Designing a minibinder for an ATP synthase delta/epsilon domain

An isoleucine on one of the target's strands offers a binder both a backbone to pair with and a greasy side chain to cover. It belongs to the ATP synthase F1 complex delta/epsilon subunit N-terminal domain-containing protein from Katanobacteria.

Target sequence: MPSPNSTDLLKVHVRNRSRTLFEGDAVSVTSLNNTGVFDVLAQHANFITLINKYITIKKPDLKIETIEIEKGVLRVIENKVDIYLEINPT

Starting binder, 78 residues: SREELKEEAKDLFVEIVQEAEGKGISMANKKQFMDDLAKSSSGVLLAIDFAEDTFGKEERLKKLVKKFAKLMTEYANQ

This is the structural model for those sequences.
Amino acid sequence: MPSPNSTDLLKVHVRNRSRTLFEGDAVSVTSLNNTGVFDVLAQHANFITLINKYITIKKPDLKIETIEIEKGVLRVIENKVDIYLEINPT
Amino acid sequence: SREELKEEAKDLFVEIVQEAEGKGISMANKKQFMDDLAKSSSGVLLAIDFAEDTFGKEERLKKLVKKFAKLMTEYANQ
Repeated sequence: MPSPNSTDLLKVHVRNRSRTLFEGDAVSVTSLNNTGVFDVLAQHANFITLINKYITIKKPDLKIETIEIEKGVLRVIENKVDIYLEINPT
Repeated sequence: SREELKEEAKDLFVEIVQEAEGKGISMANKKQFMDDLAKSSSGVLLAIDFAEDTFGKEERLKKLVKKFAKLMTEYANQ
């Protein structure tokens, strides 16, 4: 079967030091940073930001996965979204 | 001192990101980014992992990233 067009999808990897929490394709990623709620779609400019509260991943089948978080770093390079979460901040 | 280690690491992080801006990576408020991560031991470990993965593979940045990781490790151990 043909693969989805990778230029129209994000490759998302959410992890902390201990484990991967999500890995897969996405239409979009939504989170919160110091300027408010923001979305990442395919062909987003490269950037790095601290994130908090939640990550919402809209998958290609349009199902939504929400991961509650305290603090993390989101990095976008091309269509790859890498999210690093703080492990047990206490 | 612990505060001196943190401030040195922050300055180095700013230097690393500035050297990397030719790759088109945009990052605002670099010092506040580090201040926020340095508040906890888990944040410090995150900062090390993030910097190594993002910048540490670039040959011209390897020395700076290695020094950054060393400073943050020492900071976390104080």

All structures and effects on binding described here come from computation, not experiment. The binder initially pairs a short strand with target Ile48, while its second and third helices cover target Leu50, Val73 and Tyr84. Each variant makes swaps in the current lead, the best binder so far, and is compared with it.

1. F50Q replaces a phenylalanine on the binder's third helix that rests against target Ile48, Val73, Arg75 and Tyr84. Predicted affinity falls sharply. No reliable pose emerges, but a polar amide is probably a poor cover for this largely hydrophobic patch.

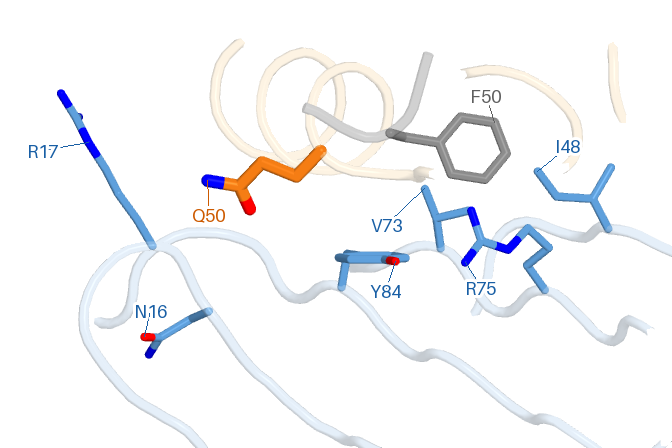
F50Q near target Ile48, Val73, Arg75 and Tyr84, with the old side chain gray, the new one orange and target residues blue. The close-ups each come from a single predicted structure, whose polar contacts are dashed; the discussion ignores those that don't recur across predictions.

2. F50P removes the same ring from the same patch. The swap is predicted to be severely damaging. The binder again cannot be placed with confidence; proline offers little reach and likely distorts the helix.

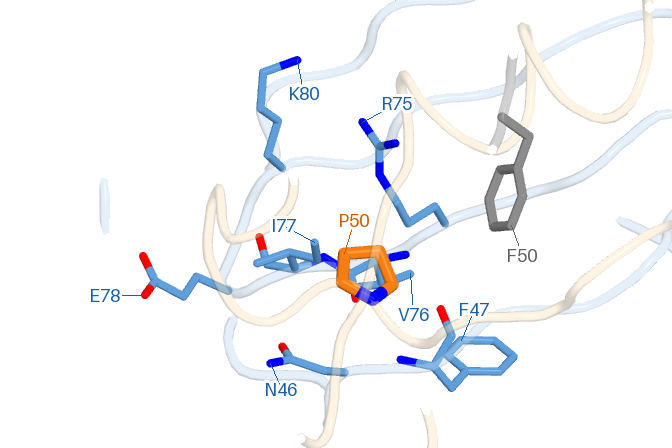
F50P laid onto the earlier pose, with target Phe47, Arg75 and Ile77.

3. S26Y/A28D alters the binder's strand, where Ser26 makes a backbone hydrogen bond to target Ile48 and Ala28 has no steady partner. The modelled interface improves, and this becomes the current lead. Tyr26 extends the backbone pairing to target Asn46 and lies against Phe47, while Asp28 hydrogen-bonds to target Thr49. Either swap, or both, may secure the strand.

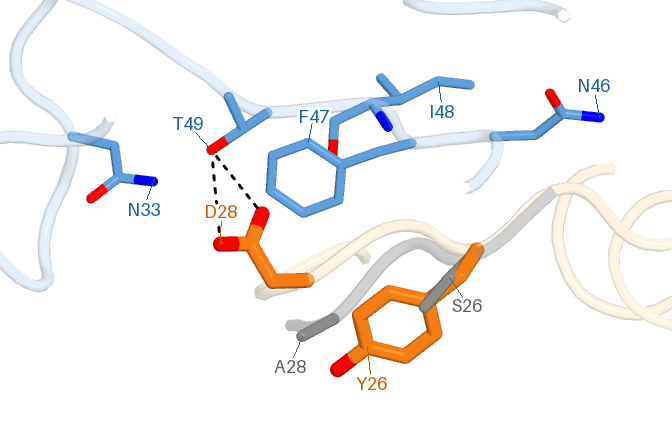
S26Y/A28D with target Asn46, Phe47, Ile48 and Thr49.

4. D28A/L45E/T54V changes Asp28, hydrogen-bonded to target Thr49; Leu45, touching target Arg17; and Thr54, hydrogen-bonded to target Arg75. Predicted binding is greatly reduced. Glu45 forms a salt bridge with Arg17, but Ala28 and Val54 keep their neighbors without the side-chain hydrogen bonds. Those losses may outweigh the gain, though no swap is isolated.

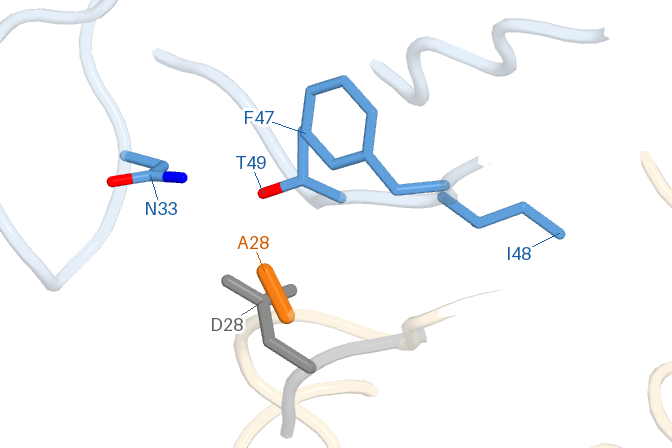
D28A with target Phe47, Ile48 and Thr49.

5. F33N/F50Y changes Phe33, on the binder's second helix against target Leu50 and Val73, together with Phe50 over the neighboring patch. This is a far poorer predicted binder, with no dependable pose. Both swaps bring polar groups to a greasy surface, so tyrosine cannot be judged separately.

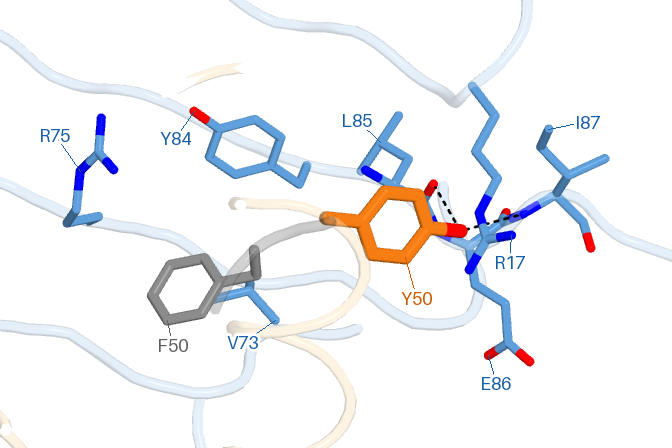
F50Y with target Val73, Arg75 and Tyr84.

6. D53V replaces a third-helix aspartate that touches and hydrogen-bonds to target Tyr84. The modelled interface deteriorates markedly. Valine still touches the ring but cannot form the bond, and binder Ser42 loses its bond to the target Ile87 backbone. A polar group seems to suit this spot beside target Arg75.

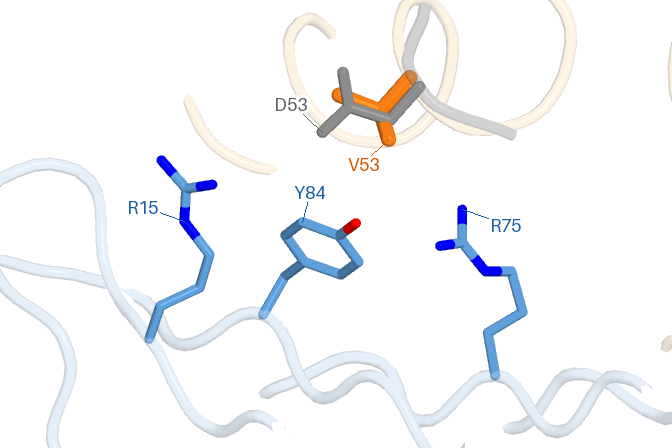
D53V with target Arg15, Arg75 and Tyr84.

7. L46F enlarges a third-helix leucine that contacts target Val73, Tyr84, Leu85 and Glu86. Predicted affinity rises, and the swap is carried forward. Phe46 keeps Val73 and Tyr84 and trades the others for Ile87, suggesting that a broad ring fills this hydrophobic surface better.

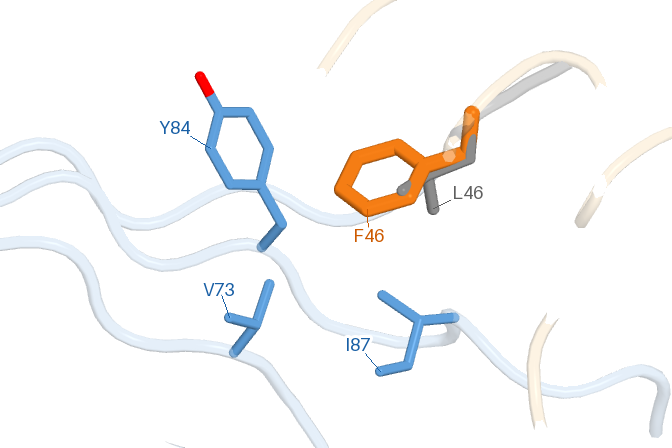
L46F with target Val73, Tyr84 and Ile87, the old binder laid onto the new pose.

8. D36Y/E58D/R60D changes second-helix Asp36, which forms a salt bridge with target Lys71 and touches Asn88, plus two loop residues without steady target partners. The combination is predicted to be advantageous and becomes the current lead. Tyr36 spreads across target Leu50, Lys71, Ile87 and Asn88, with a backbone hydrogen bond to the last. The loop residues remain off the interface, so the ring is the likeliest contributor, though not separately tested here.

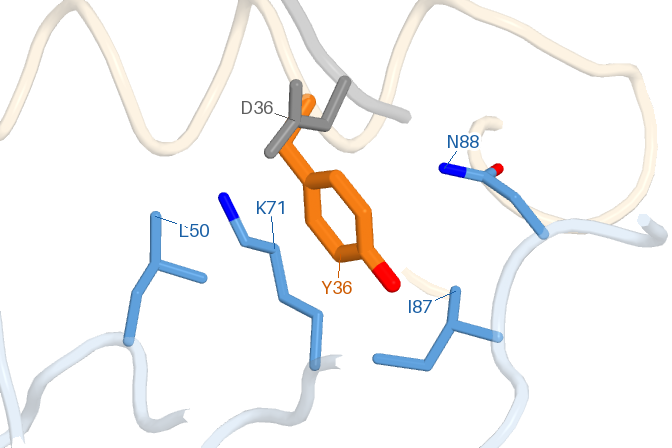
D36Y with target Leu50, Lys71, Ile87 and Asn88.

9. L12V/Y26P/Y36E changes Leu12, away from the target; Tyr26, paired with target Asn46 and Ile48; and Tyr36, spanning target Leu50, Lys71, Ile87 and Asn88. Predicted binding is much reduced. Pro26 loses the Asn46 bond, and Glu36 trades broad coverage for a salt bridge and backbone bond to Lys71. Either loss could matter.

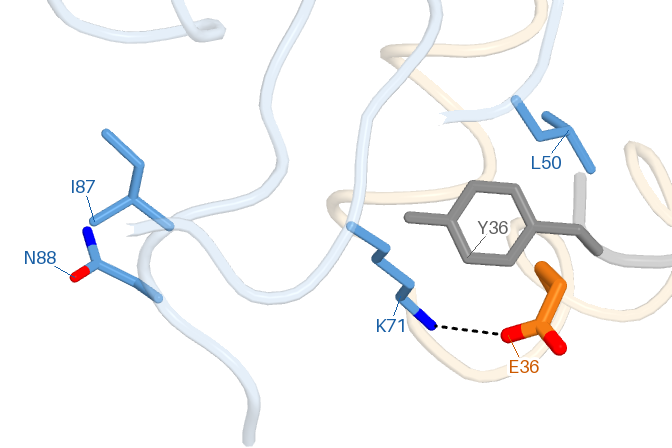
Y36E with target Leu50, Lys71, Ile87 and Asn88.

10. Y26P/F46L/K70E changes the strand tyrosine, Phe46 over target Val73, Tyr84 and Ile87, and Lys70, which has no steady partner. The result is a poorer predicted binder. Pro26 again lacks the Asn46 bond, while Leu46 leaves Val73 and Ile87 for Leu85 and Glu86, plausibly loosening both strand and helix.

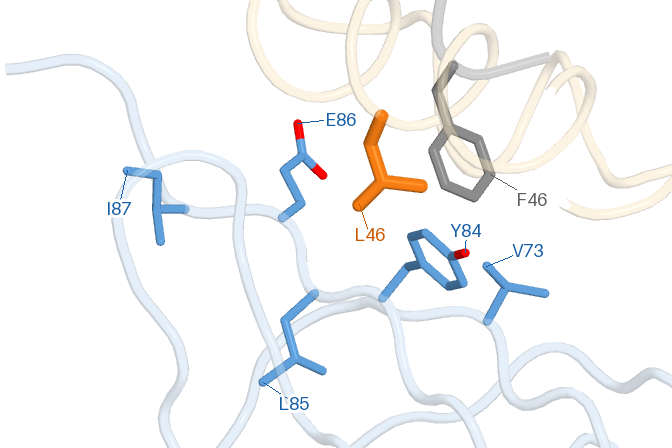
F46L with target Val73, Tyr84, Leu85, Glu86 and Ile87.

11. Y26P/M27V/F46L changes Tyr26 and Phe46 again, along with Met27, which lies against target Ile48. Predicted affinity falls steeply. Val27 still reaches Ile48, but the bond to target Asn46, the contact of binder position 46 with Ile87, and the bond from binder Asp28 to Thr49 all disappear. A less firmly held strand may be part of the cause.

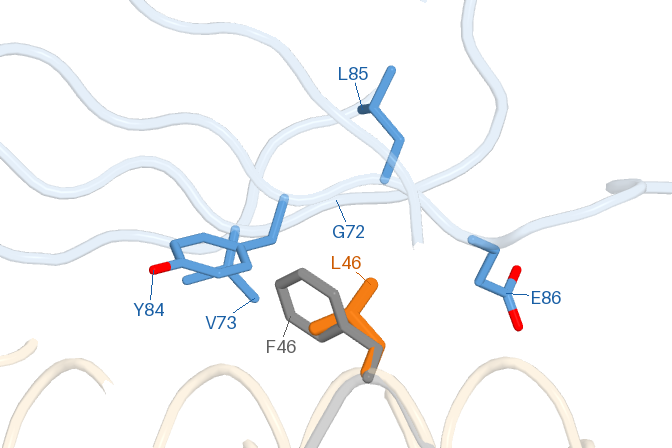
F46L with target Val73, Tyr84, Leu85 and Glu86, the old binder laid onto the new pose.

12. Y26P/E59P/Q78N combines the swap at the strand-pairing tyrosine with two at loop residues lacking steady target contacts. The modelled interface deteriorates badly. The pose shifts, and the bonds to target Asn46 and Thr49 are lost. Pro26 is the natural suspect, although Pro59 could act through the binder's fold.

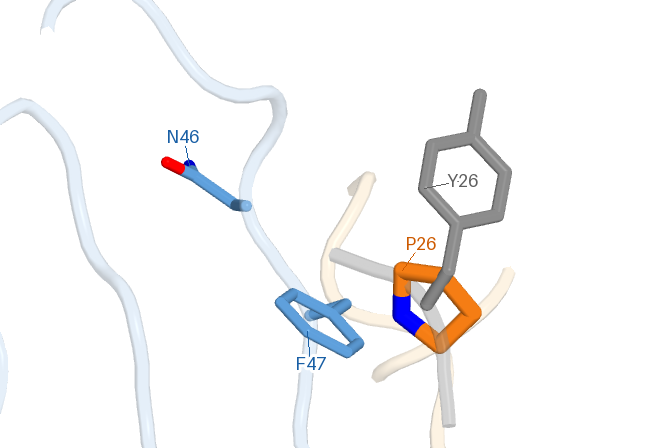
Y26P with target Asn46 and Phe47.

13. Q32N/Y36R/F50I changes Gln32, which only grazes target Leu50; Tyr36, reaching from that leucine to target Asn88; and binder Phe50 on the hydrophobic patch. The set is predicted to be highly damaging. Asn32 has no steady partner, Arg36 retains only Leu50, and Ile50 keeps Val73 and Tyr84 but misses Ile48 and Arg75. Reduced coverage is a likely cause, and arginine may also sit poorly near target Lys71.

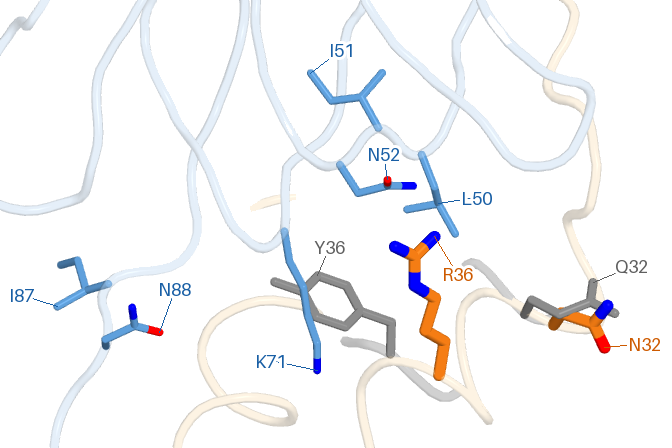
Y36R/Q32N with target Leu50, Lys71, Ile87 and Asn88.

14. Y36E alone replaces the ring spanning target Leu50, Lys71, Ile87 and Asn88. Predicted binding is reduced. Glu36 engages only Lys71, forming a salt bridge, which suggests that charge pairing here is worth less than broad aromatic contact.

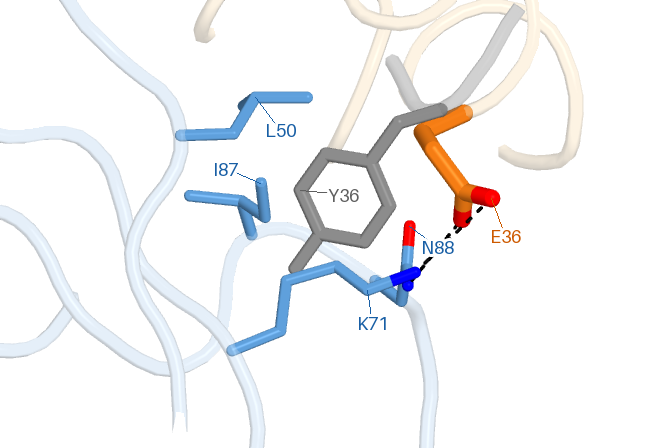
Y36E with target Leu50, Lys71, Ile87 and Asn88.

15. Y26P alone replaces the tyrosine that pairs with target Asn46 and Ile48 and leans on Phe47. Predicted affinity falls heavily. Pro26 keeps only the Ile48 bond, probably because proline has no backbone NH to donate toward Asn46. This swap could account for much of the loss in the earlier combinations containing it, though the contacts do not explain why variant 10 suffers less.

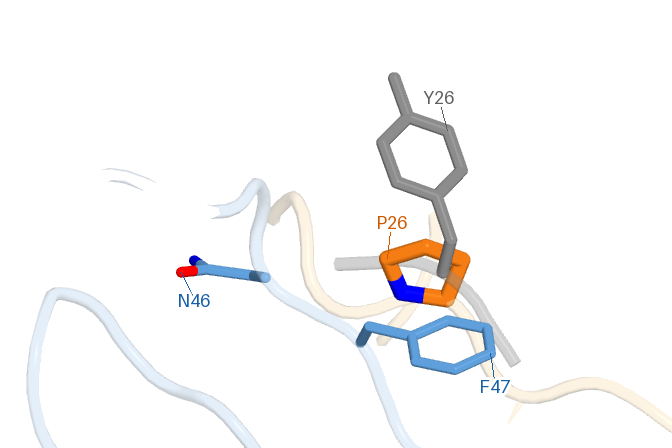
Y26P with target Asn46 and Phe47.

16. V14I lengthens a valine on the binder's first helix that has no steady target contact. The swap is predicted to be tolerated, with binding essentially unchanged, and is not kept. Ile14 likewise stays clear of the target.

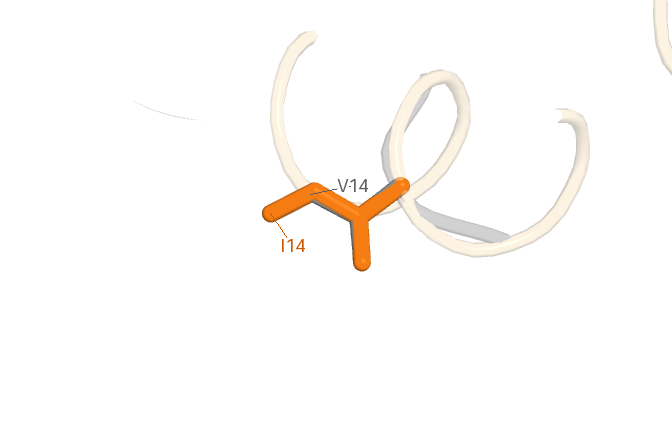
V14I, with no target residue close enough to be drawn.

17. Y26P/Y36E removes both the tyrosine beside target Phe47 and the one beside target Lys71. This is a much poorer predicted binder. Pro26 touches Phe47 but lacks the Asn46 bond, and Glu36 keeps Lys71 and Asn88 while missing Leu50 and Ile87, consistent with the cost of each swap alone.

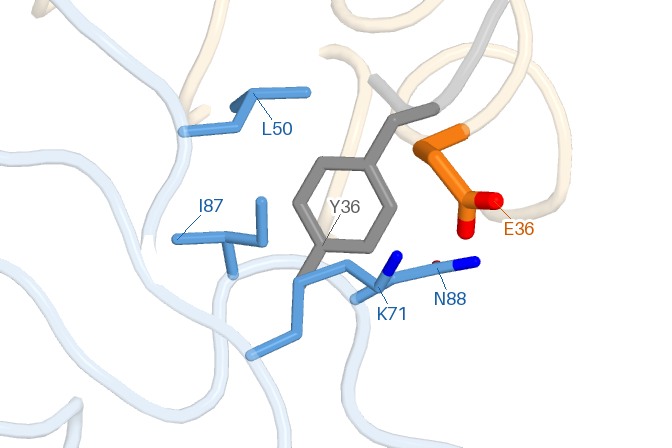
Y36E with target Leu50, Lys71, Ile87 and Asn88.

The best design is variant 8, carrying S26Y/A28D/D36Y/L46F/E58D/R60D. It is a far better predicted binder than the start, and its interface is modelled with confidence.

Final binder: SREELKEEAKDLFVEIVQEAEGKGIYMDNKKQFMDYLAKSSSGVLFAIDFAEDTFGKDEDLKKLVKKFAKLMTEYANQ

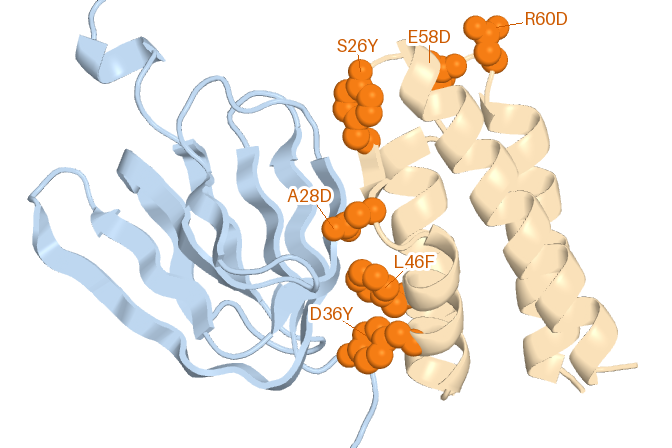
The whole final complex, target pale blue and binder pale orange, with side chains that differ from the start as orange spheres.

The predictions favor a paired strand beside an aromatic core. Binder position 26 needs a backbone able to bond with target Asn46 and Ile48; tyrosine also covers Phe47, and Asp28 adds a bond to Thr49. Binder Phe46 and Phe50 cover target Val73 and Tyr84, flanked by Phe33, while Tyr36 links target Leu50 and Lys71 to Ile87 and Asn88. At the rim, the models favor polar side chains, with binder Asp53 and Thr54 meeting target Arg75, although the evidence for positions 28, 33 and 54 comes only from combined swaps. They disfavor proline at binder position 26, glutamine or proline at 50, valine at 53, and giving up the ring at 36 for a salt bridge.